The target is a rhodanese domain-containing protein from an Actinomycetota bacterium.

Target sequence: MDIEFNKGRIDKDELKQAIEEKEVKVVEVMPASEYENGHIKSALNIEPSKIKDLAPKLLKKDDNIVVYCKDLTCLQSPFLVRWLRERGYKKVLDYEEGKADWKAAGYPMDYGKQP

Starting binder sequence: DREVERILRELRELVDSIGSSEMRALFDEIYDEAQALAEGAGASDEAERAERERRESHLIALIYRFLGNAGEFANRRDRRRIFDLATRLVRRVV

The predicted pose of the binder on its target:
């Protein structure tokens, strides 16, 4: 699928397709305990306190990146999106509805420390 | 730094209006770290650069916790304003 990064956002159906087609790196910006208790299949974890250290280790500037956190009230994902864009990561989208929306849809999740 | 002072003043007003003791405590720490970063300590030797890096990382961690509390305690309008102010603060001093 063609991902439109100028929209700034992606919904759960677009994200599910992009993951299946291996077109994106997905990042959960939550504490490790929340990630381990369930995360979107293939998602990486970046704890917000470790953004400066982990982002350059896990992400390349030309990657297609989707960021999410807990739900619509969570400000950590739009914060990471803004932070990344300011540092030259140009293909970054916010899955604003977050993990709660993904769970409610019954979409694929993994558990534990692995993506 | 007058812009940092304006941002911190507006954040303080929002925190006071919300009335969360958790947000007040986090704001006090954010205030101290942001002011220290804005003043730009003296000489720039290796130890001072390392100290600045530690303060920057700590401020980011505090902002993360602060935004999480805003998600819990603030209404939608205040969350949006807090996000804007927090983003501008980090851009200014980090």
């Amino acid at each position: 699928m063609d991902i439109e990064f100028n929209k700034g956002r992606i919904d759960k159906d677009e994200l599910k397709q992009a993951i299946e087609e291996k077109e994106v790196k997905v990042v959960e910006v939550m504490p490790a305990s929340e990630y381990e208790n369930g995360h979107i299949k293939s998602a990486l974890n970046i704890e917000p306190s470790k953004i400066k250290d982990l982002a350059p280790k896990l992400l390349k500037k030309d990657d297609n990146i989707v960021v999410y956190c807990k739900d619509l009230t969570c400000l950590q994902s739009p914060f990471l999106v803004r932070w990344l864009r300011e540092r030259g990561y140009k293909k970054v989208l916010d899955y604003e509805e977050g993990k709660a929306d993904w769970k409610a849809a019954g979409y694929p999740m993994d558990y534990g420390k692995q993506p | 730094d007058r812009e940092v002072e304006r941002i911190l003043r507006e954040l303080r007003e929002l925190v006071d209006s919300i009335g969360s003791s958790e947000m007040r405590a986090l704001f006090d720490e954010i205030y101290d770290e942001a002011q220290a970063l804005a003043e730009g300590a003296g000489a720039s030797d290796e130890a001072e650069r390392a100290e600045r890096e530690r303060r920057e990382s700590h401020l980011i961690a505090l902002i993360y916790r602060f935004l999480g509390n805003a998600g819990e305690f603030a209404n939608r309008r205040d969350r949006r304003r807090i996000f804007d102010l927090a983003t501008r603060l980090v851009r200014r001093v980090v």

All structures here are computed rather than measured, so every effect on binding is a prediction.

The first mutant, R91K, alters a residue in binder helix 4 that forms a salt bridge with target E86 but lies near the like-charged target R82. The edit is predicted to be tolerated. Lysine only grazes E86, and losing the salt bridge may be offset by less repulsion from R82. The starting design remains the parent, the design on which edits are built and judged.

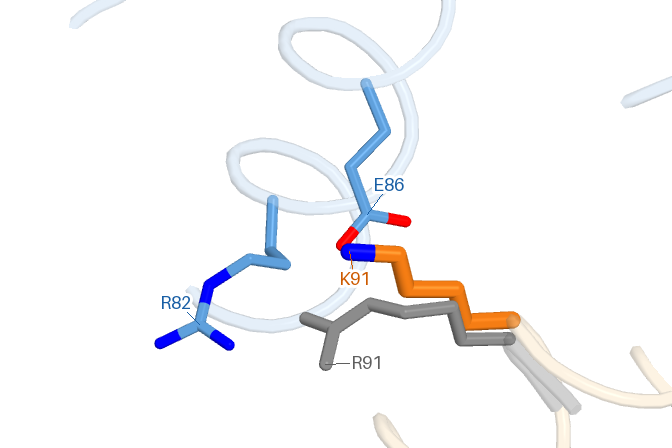
R91K beside target R82 and E86, with the old side chain gray, the new one orange and target residues blue. Dashes in these pictures mark polar contacts in a single prediction; the text follows the consensus of the predictions, so the two can differ.

G68Y adds an aromatic ring to binder helix 3, where glycine brushes target Q76. Predicted stability is unchanged, and the edit is dropped. Tyrosine merely skims target K70 and Q76, probably burying little surface, and a new salt bridge from binder E72 to K70 brings no evident benefit.

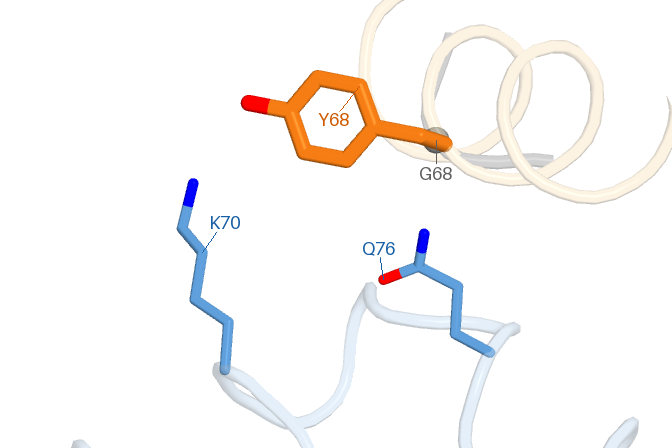
G68Y with target K70 and Q76.

E53D shortens an acidic side chain in helix 3 that scarcely reaches target K52. The edit is predicted to be neutral and is not kept. Aspartate does form a salt bridge with K52, but such pairs often gain little when they must compete with water.

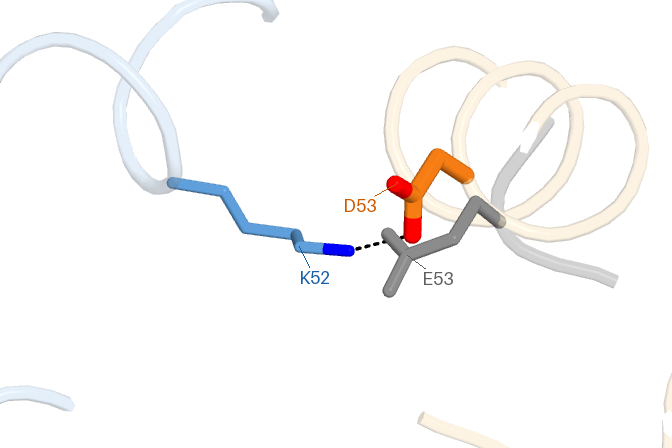
E53D with target K52.

R91L removes the charge from the arginine lying near target R82 and paired with E86. The modeled complex is about as stable as before, so the parent stands. Leucine rests against target W83 and E86, while binder I60 loses contact with target K52 and binder F83 with R82. These gains and losses may cancel.

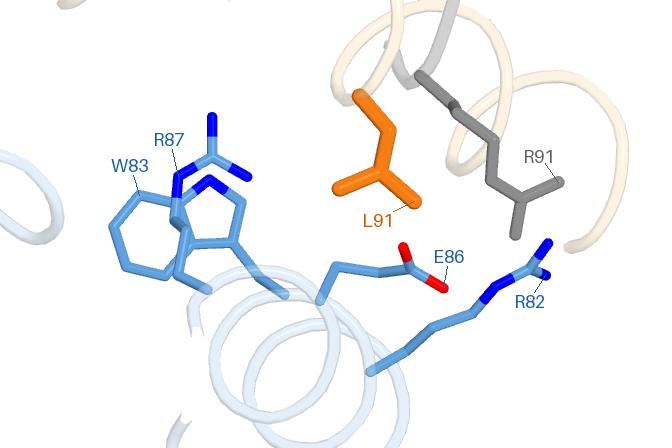
R91L with target R82, W83, E86 and R87.

E56L and A61L together place leucines in helix 3, replacing a salt bridge to target K52 and a small side chain lying against target S49. This mutant is predicted to destabilize the complex severely and is discarded. It cannot be placed reliably on the target. Loss of the charge pair or crowding at S49 could be responsible, but the two are not separated.

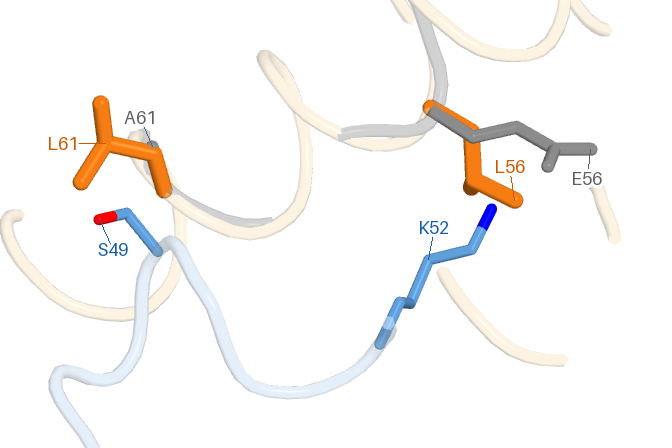
E56L and A61L laid onto the earlier design's pose, with target S49 and K52.

The next mutant combines L67F with R79W. Binder L67, in helix 3, nestles against target L75 and F79, whereas binder R79, in helix 4, only brushes target T73 and L75. The pair is predicted to be damaging and is not retained. The binding arrangement becomes uncertain, perhaps because the rings do not fit around L75.

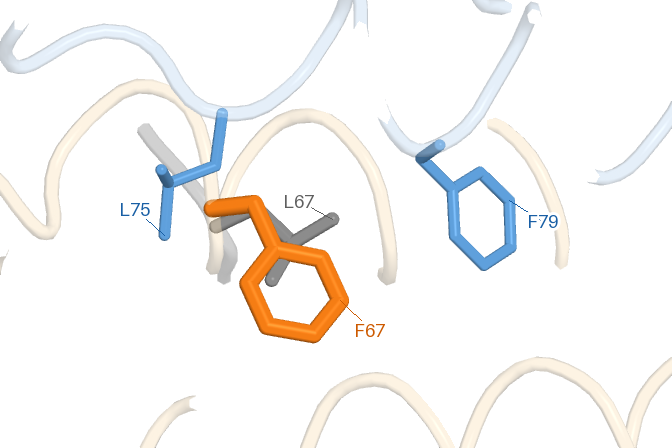
L67F with target L75 and F79.

L67W with R79F reverses the placement of those rings, again replacing the leucine against target L75 and F79 and the arginine near T73. This too is predicted to destabilize the complex, and the parent is unchanged. No dependable binding geometry emerges. Both mutants suggest limited room for aromatic bulk, although neither shows which position is the sensitive one.

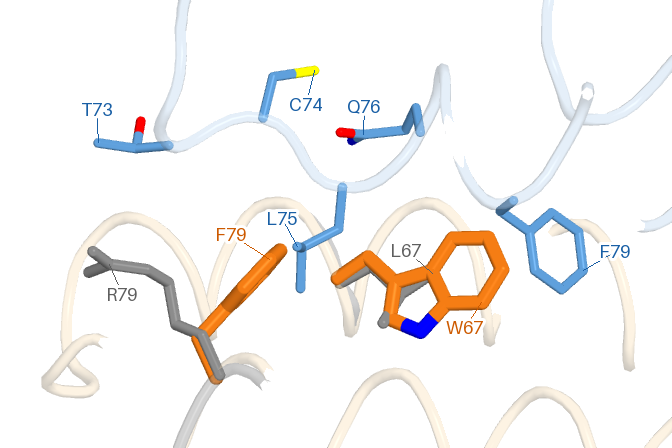
L67W and R79F laid onto the earlier design's pose, with target T73, C74, L75, Q76 and F79.

V90T introduces a hydroxyl in helix 4, where valine contacts target F79. The substitution is predicted to be tolerated but is not adopted. Threonine keeps that contact, presumably because its shape resembles valine's. Added packing of binder E56 against target K52 and binder R79 against target L75 makes no clear difference.

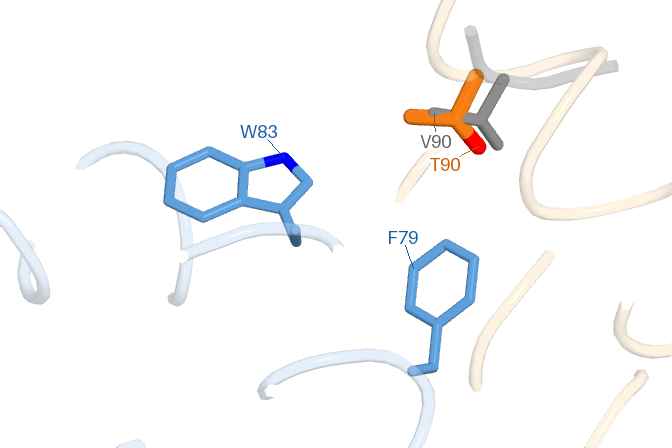
V90T with target F79 and W83.

E53D is now paired with S57N, changing two helix 3 residues that each make only glancing contact with target K52. The combination is predicted to stabilize the complex and becomes the parent. Binder D53 forms a salt bridge with K52 despite the nearby charge of target D53, and binder N57 hydrogen bonds to that target aspartate. Binder E56 and R91 also settle against target K52 and E86, respectively. Since E53D alone is neutral, the asparagine probably supplies the gain, either by itself or in cooperation with binder D53.

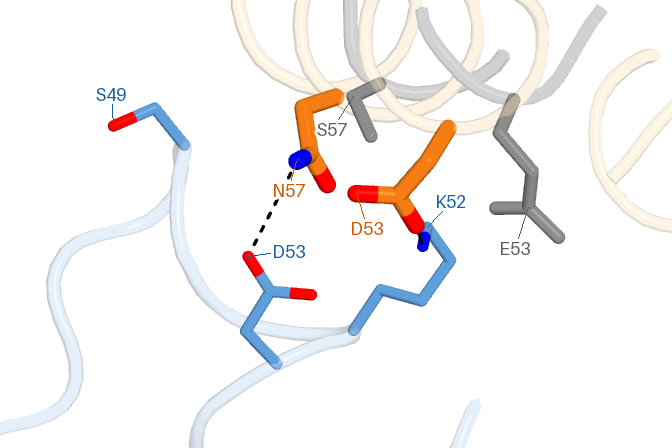
S57N and E53D with target S49, K52 and D53.

A41E puts a charge in a binder loop that has no persistent contact with the target. It has no appreciable predicted effect and is left out. The glutamate also stays clear of the interface. Binder Y64 gains contacts with target V29, I51 and F79, which so remote an edit does not readily explain.

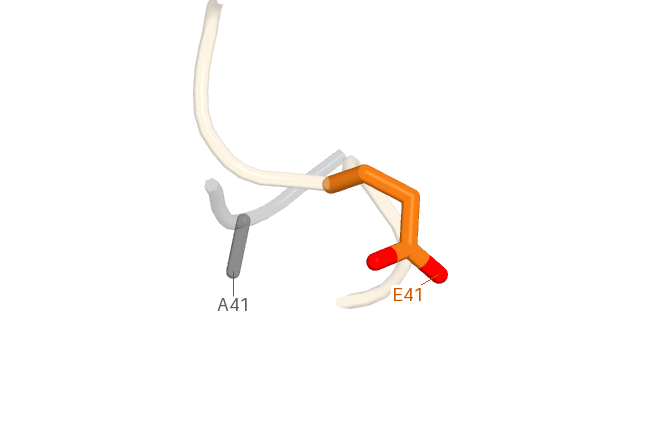
A41E, with the old binder laid onto the new pose and no target residue close enough to draw.

F83N and V94G are made together. Binder F83, in helix 4, lies against target L75, P78, F79 and R82, while the terminal V94 lightly touches target K52 and R87. The mutant is predicted to be highly damaging and is set aside. Its position on the target is unresolved. Replacing a well-surrounded ring with a small polar group is the likelier cause, though V94G may contribute.

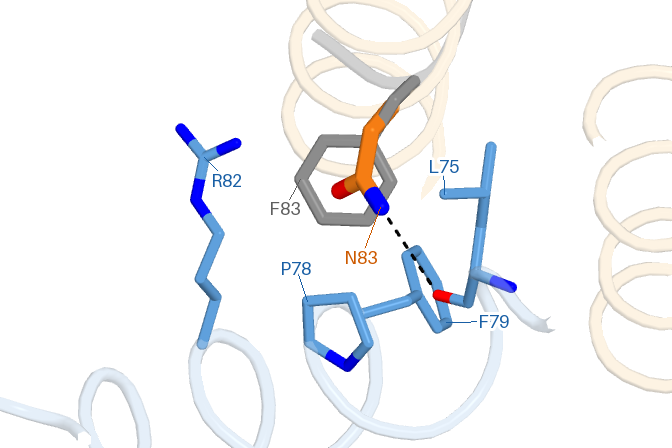
F83N with target L75, P78, F79 and R82.

T87F replaces a helix 4 threonine that contacts target F79 and R82 and hydrogen bonds to the latter. The edit is predicted to be advantageous and is carried forward. Phenylalanine gives up the hydrogen bond but extends the packing to target W83 and E86. Its broad ring probably covers this partly aromatic surface better. Binder R91 meanwhile loses its packing against E86 and lies near the like charge of R82.

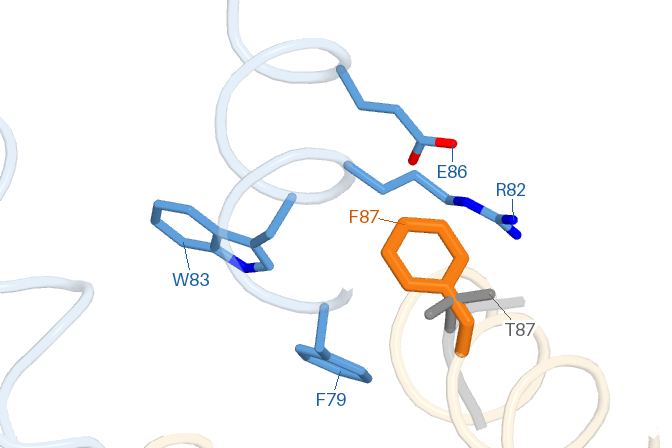
T87F with target F79, R82, W83 and E86.

I60L moves the branch point of a helix 3 side chain that leans on target K52. It is predicted to stabilize the complex greatly, and this mutant becomes the parent. Leucine contacts target S49 and I51 instead, and the hydrogen bond from binder N57 to target D53 appears in this model. Binder A61 loses its packing against S49, and binder Y64 its backbone hydrogen bond with target Q76. Leucine's shape likely lets it reach the hydrophobic I51, and its greater preference for helices may also help.

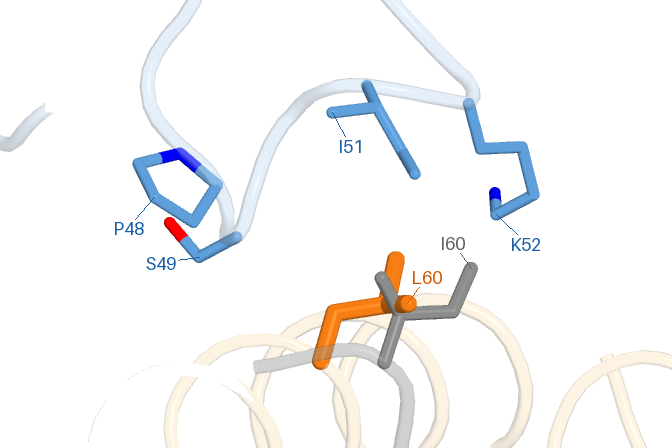
I60L with target P48, S49, I51 and K52.

D84E lengthens a helix 4 residue that forms a salt bridge with target R82. The change is predicted to be neutral, and aspartate stays. Glutamate makes the same bridge, suggesting that either length can reach the flexible arginine.

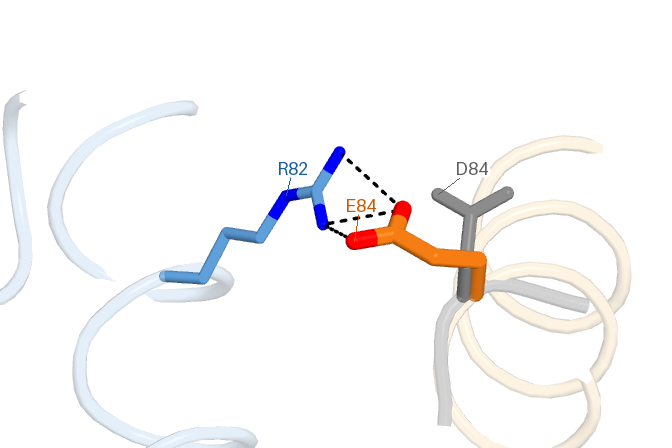
D84E with target R82.

G68Y is tried on the current parent, where the glycine has no lasting target contact. Once more it is predicted to be tolerated without benefit and is not kept. The ring only grazes target K70, consistent with a position at the rim of the interface.

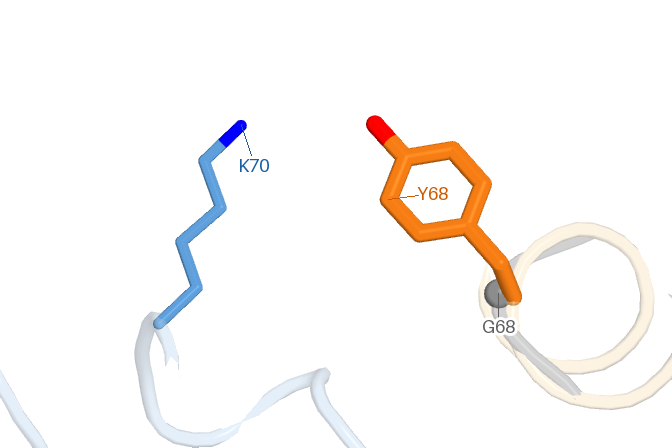
G68Y with target K70.

A61G with D84E trims an alanine that now just brushes target S49 and lengthens the acid paired with target R82. Predicted stability hardly moves, and neither edit is adopted. Glycine stays marginally in touch with S49 and the salt bridge persists, so little changes at the interface.

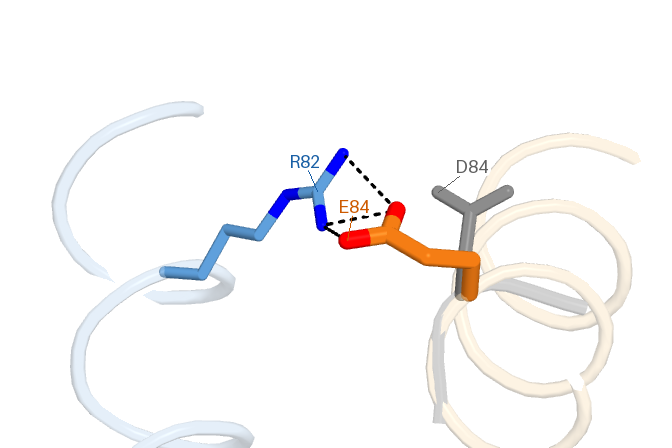
D84E with target R82.

D53N and F87I alter the binder aspartate paired with target K52 and the ring spanning target F79, R82, W83 and E86. Together they are predicted to destabilize the complex strongly, so the parent is retained. Asparagine offers K52 only a hydrogen bond, and isoleucine reaches just F79 and R82, as threonine did. Binder L60 shifts from target S49 and I51 to K52, and binder D84 loses its bridge to R82. Although binder A61 and Y64 recover their earlier contacts with target S49 and Q76, the interface appears to lose much of its improved fit. Neither edit can be blamed individually.

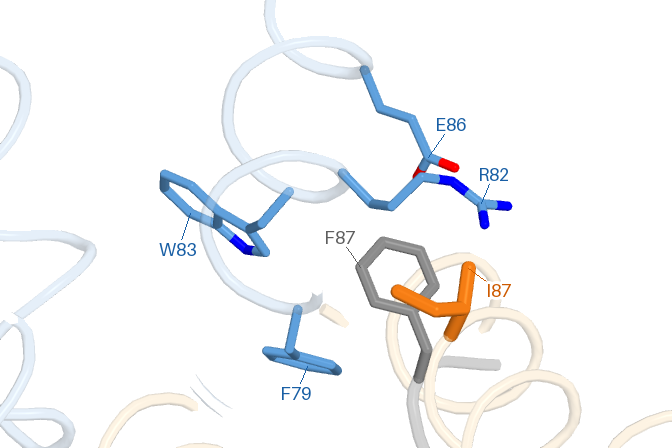
F87I with target F79, R82, W83 and E86.

A61G alone removes the methyl group that skims target S49. The edit is predicted to be tolerated and is not carried forward. Glycine keeps a faint contact with S49, implying that the methyl contributes little in this parent.

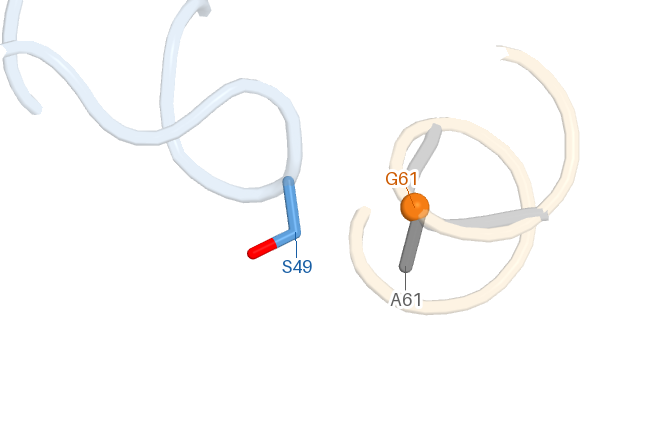
A61G with target S49.

The best design overall carries E53D, S57N, I60L and T87F. It is predicted to form a far more stable complex than the starting design, with a confidently modeled interface.

Final binder sequence: DREVERILRELRELVDSIGSSEMRALFDEIYDEAQALAEGAGASDEAERAERDRRENHLLALIYRFLGNAGEFANRRDRRRIFDLAFRLVRRVV

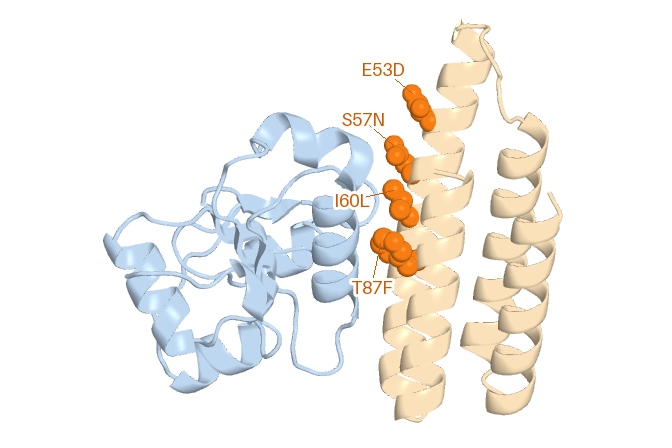
The final complex, with the target pale blue, the binder pale orange and side chains that differ from the start as orange spheres.

For this target, the predictions favor a hydrophobic face on binder helices 3 and 4. Binder I63, L67, F83, F87 and V90 gather around target F79, while binder Y64 lies against target P31, P48 and Q76. The clearest individual preferences are for leucine at binder position 60, reaching target I51, and phenylalanine at 87, reaching target W83. Around this core, the favored design offers acids at 53 and 56 to target K52, asparagine at 57 to target D53, and an acid at 84 to target R82. Binder positions 41, 68, 90 and 91 accept the substitutions tried without predicted gain, and 61 accepts glycine.

The predictions argue against paired aromatics at binder positions 67 and 79, paired leucines at 56 and 61, and mutants that give up the ring at 83 or 87, although all these penalties come from combined edits. They favor side chains shaped to fit the hydrophobic patch, with complementary polar groups along its edge.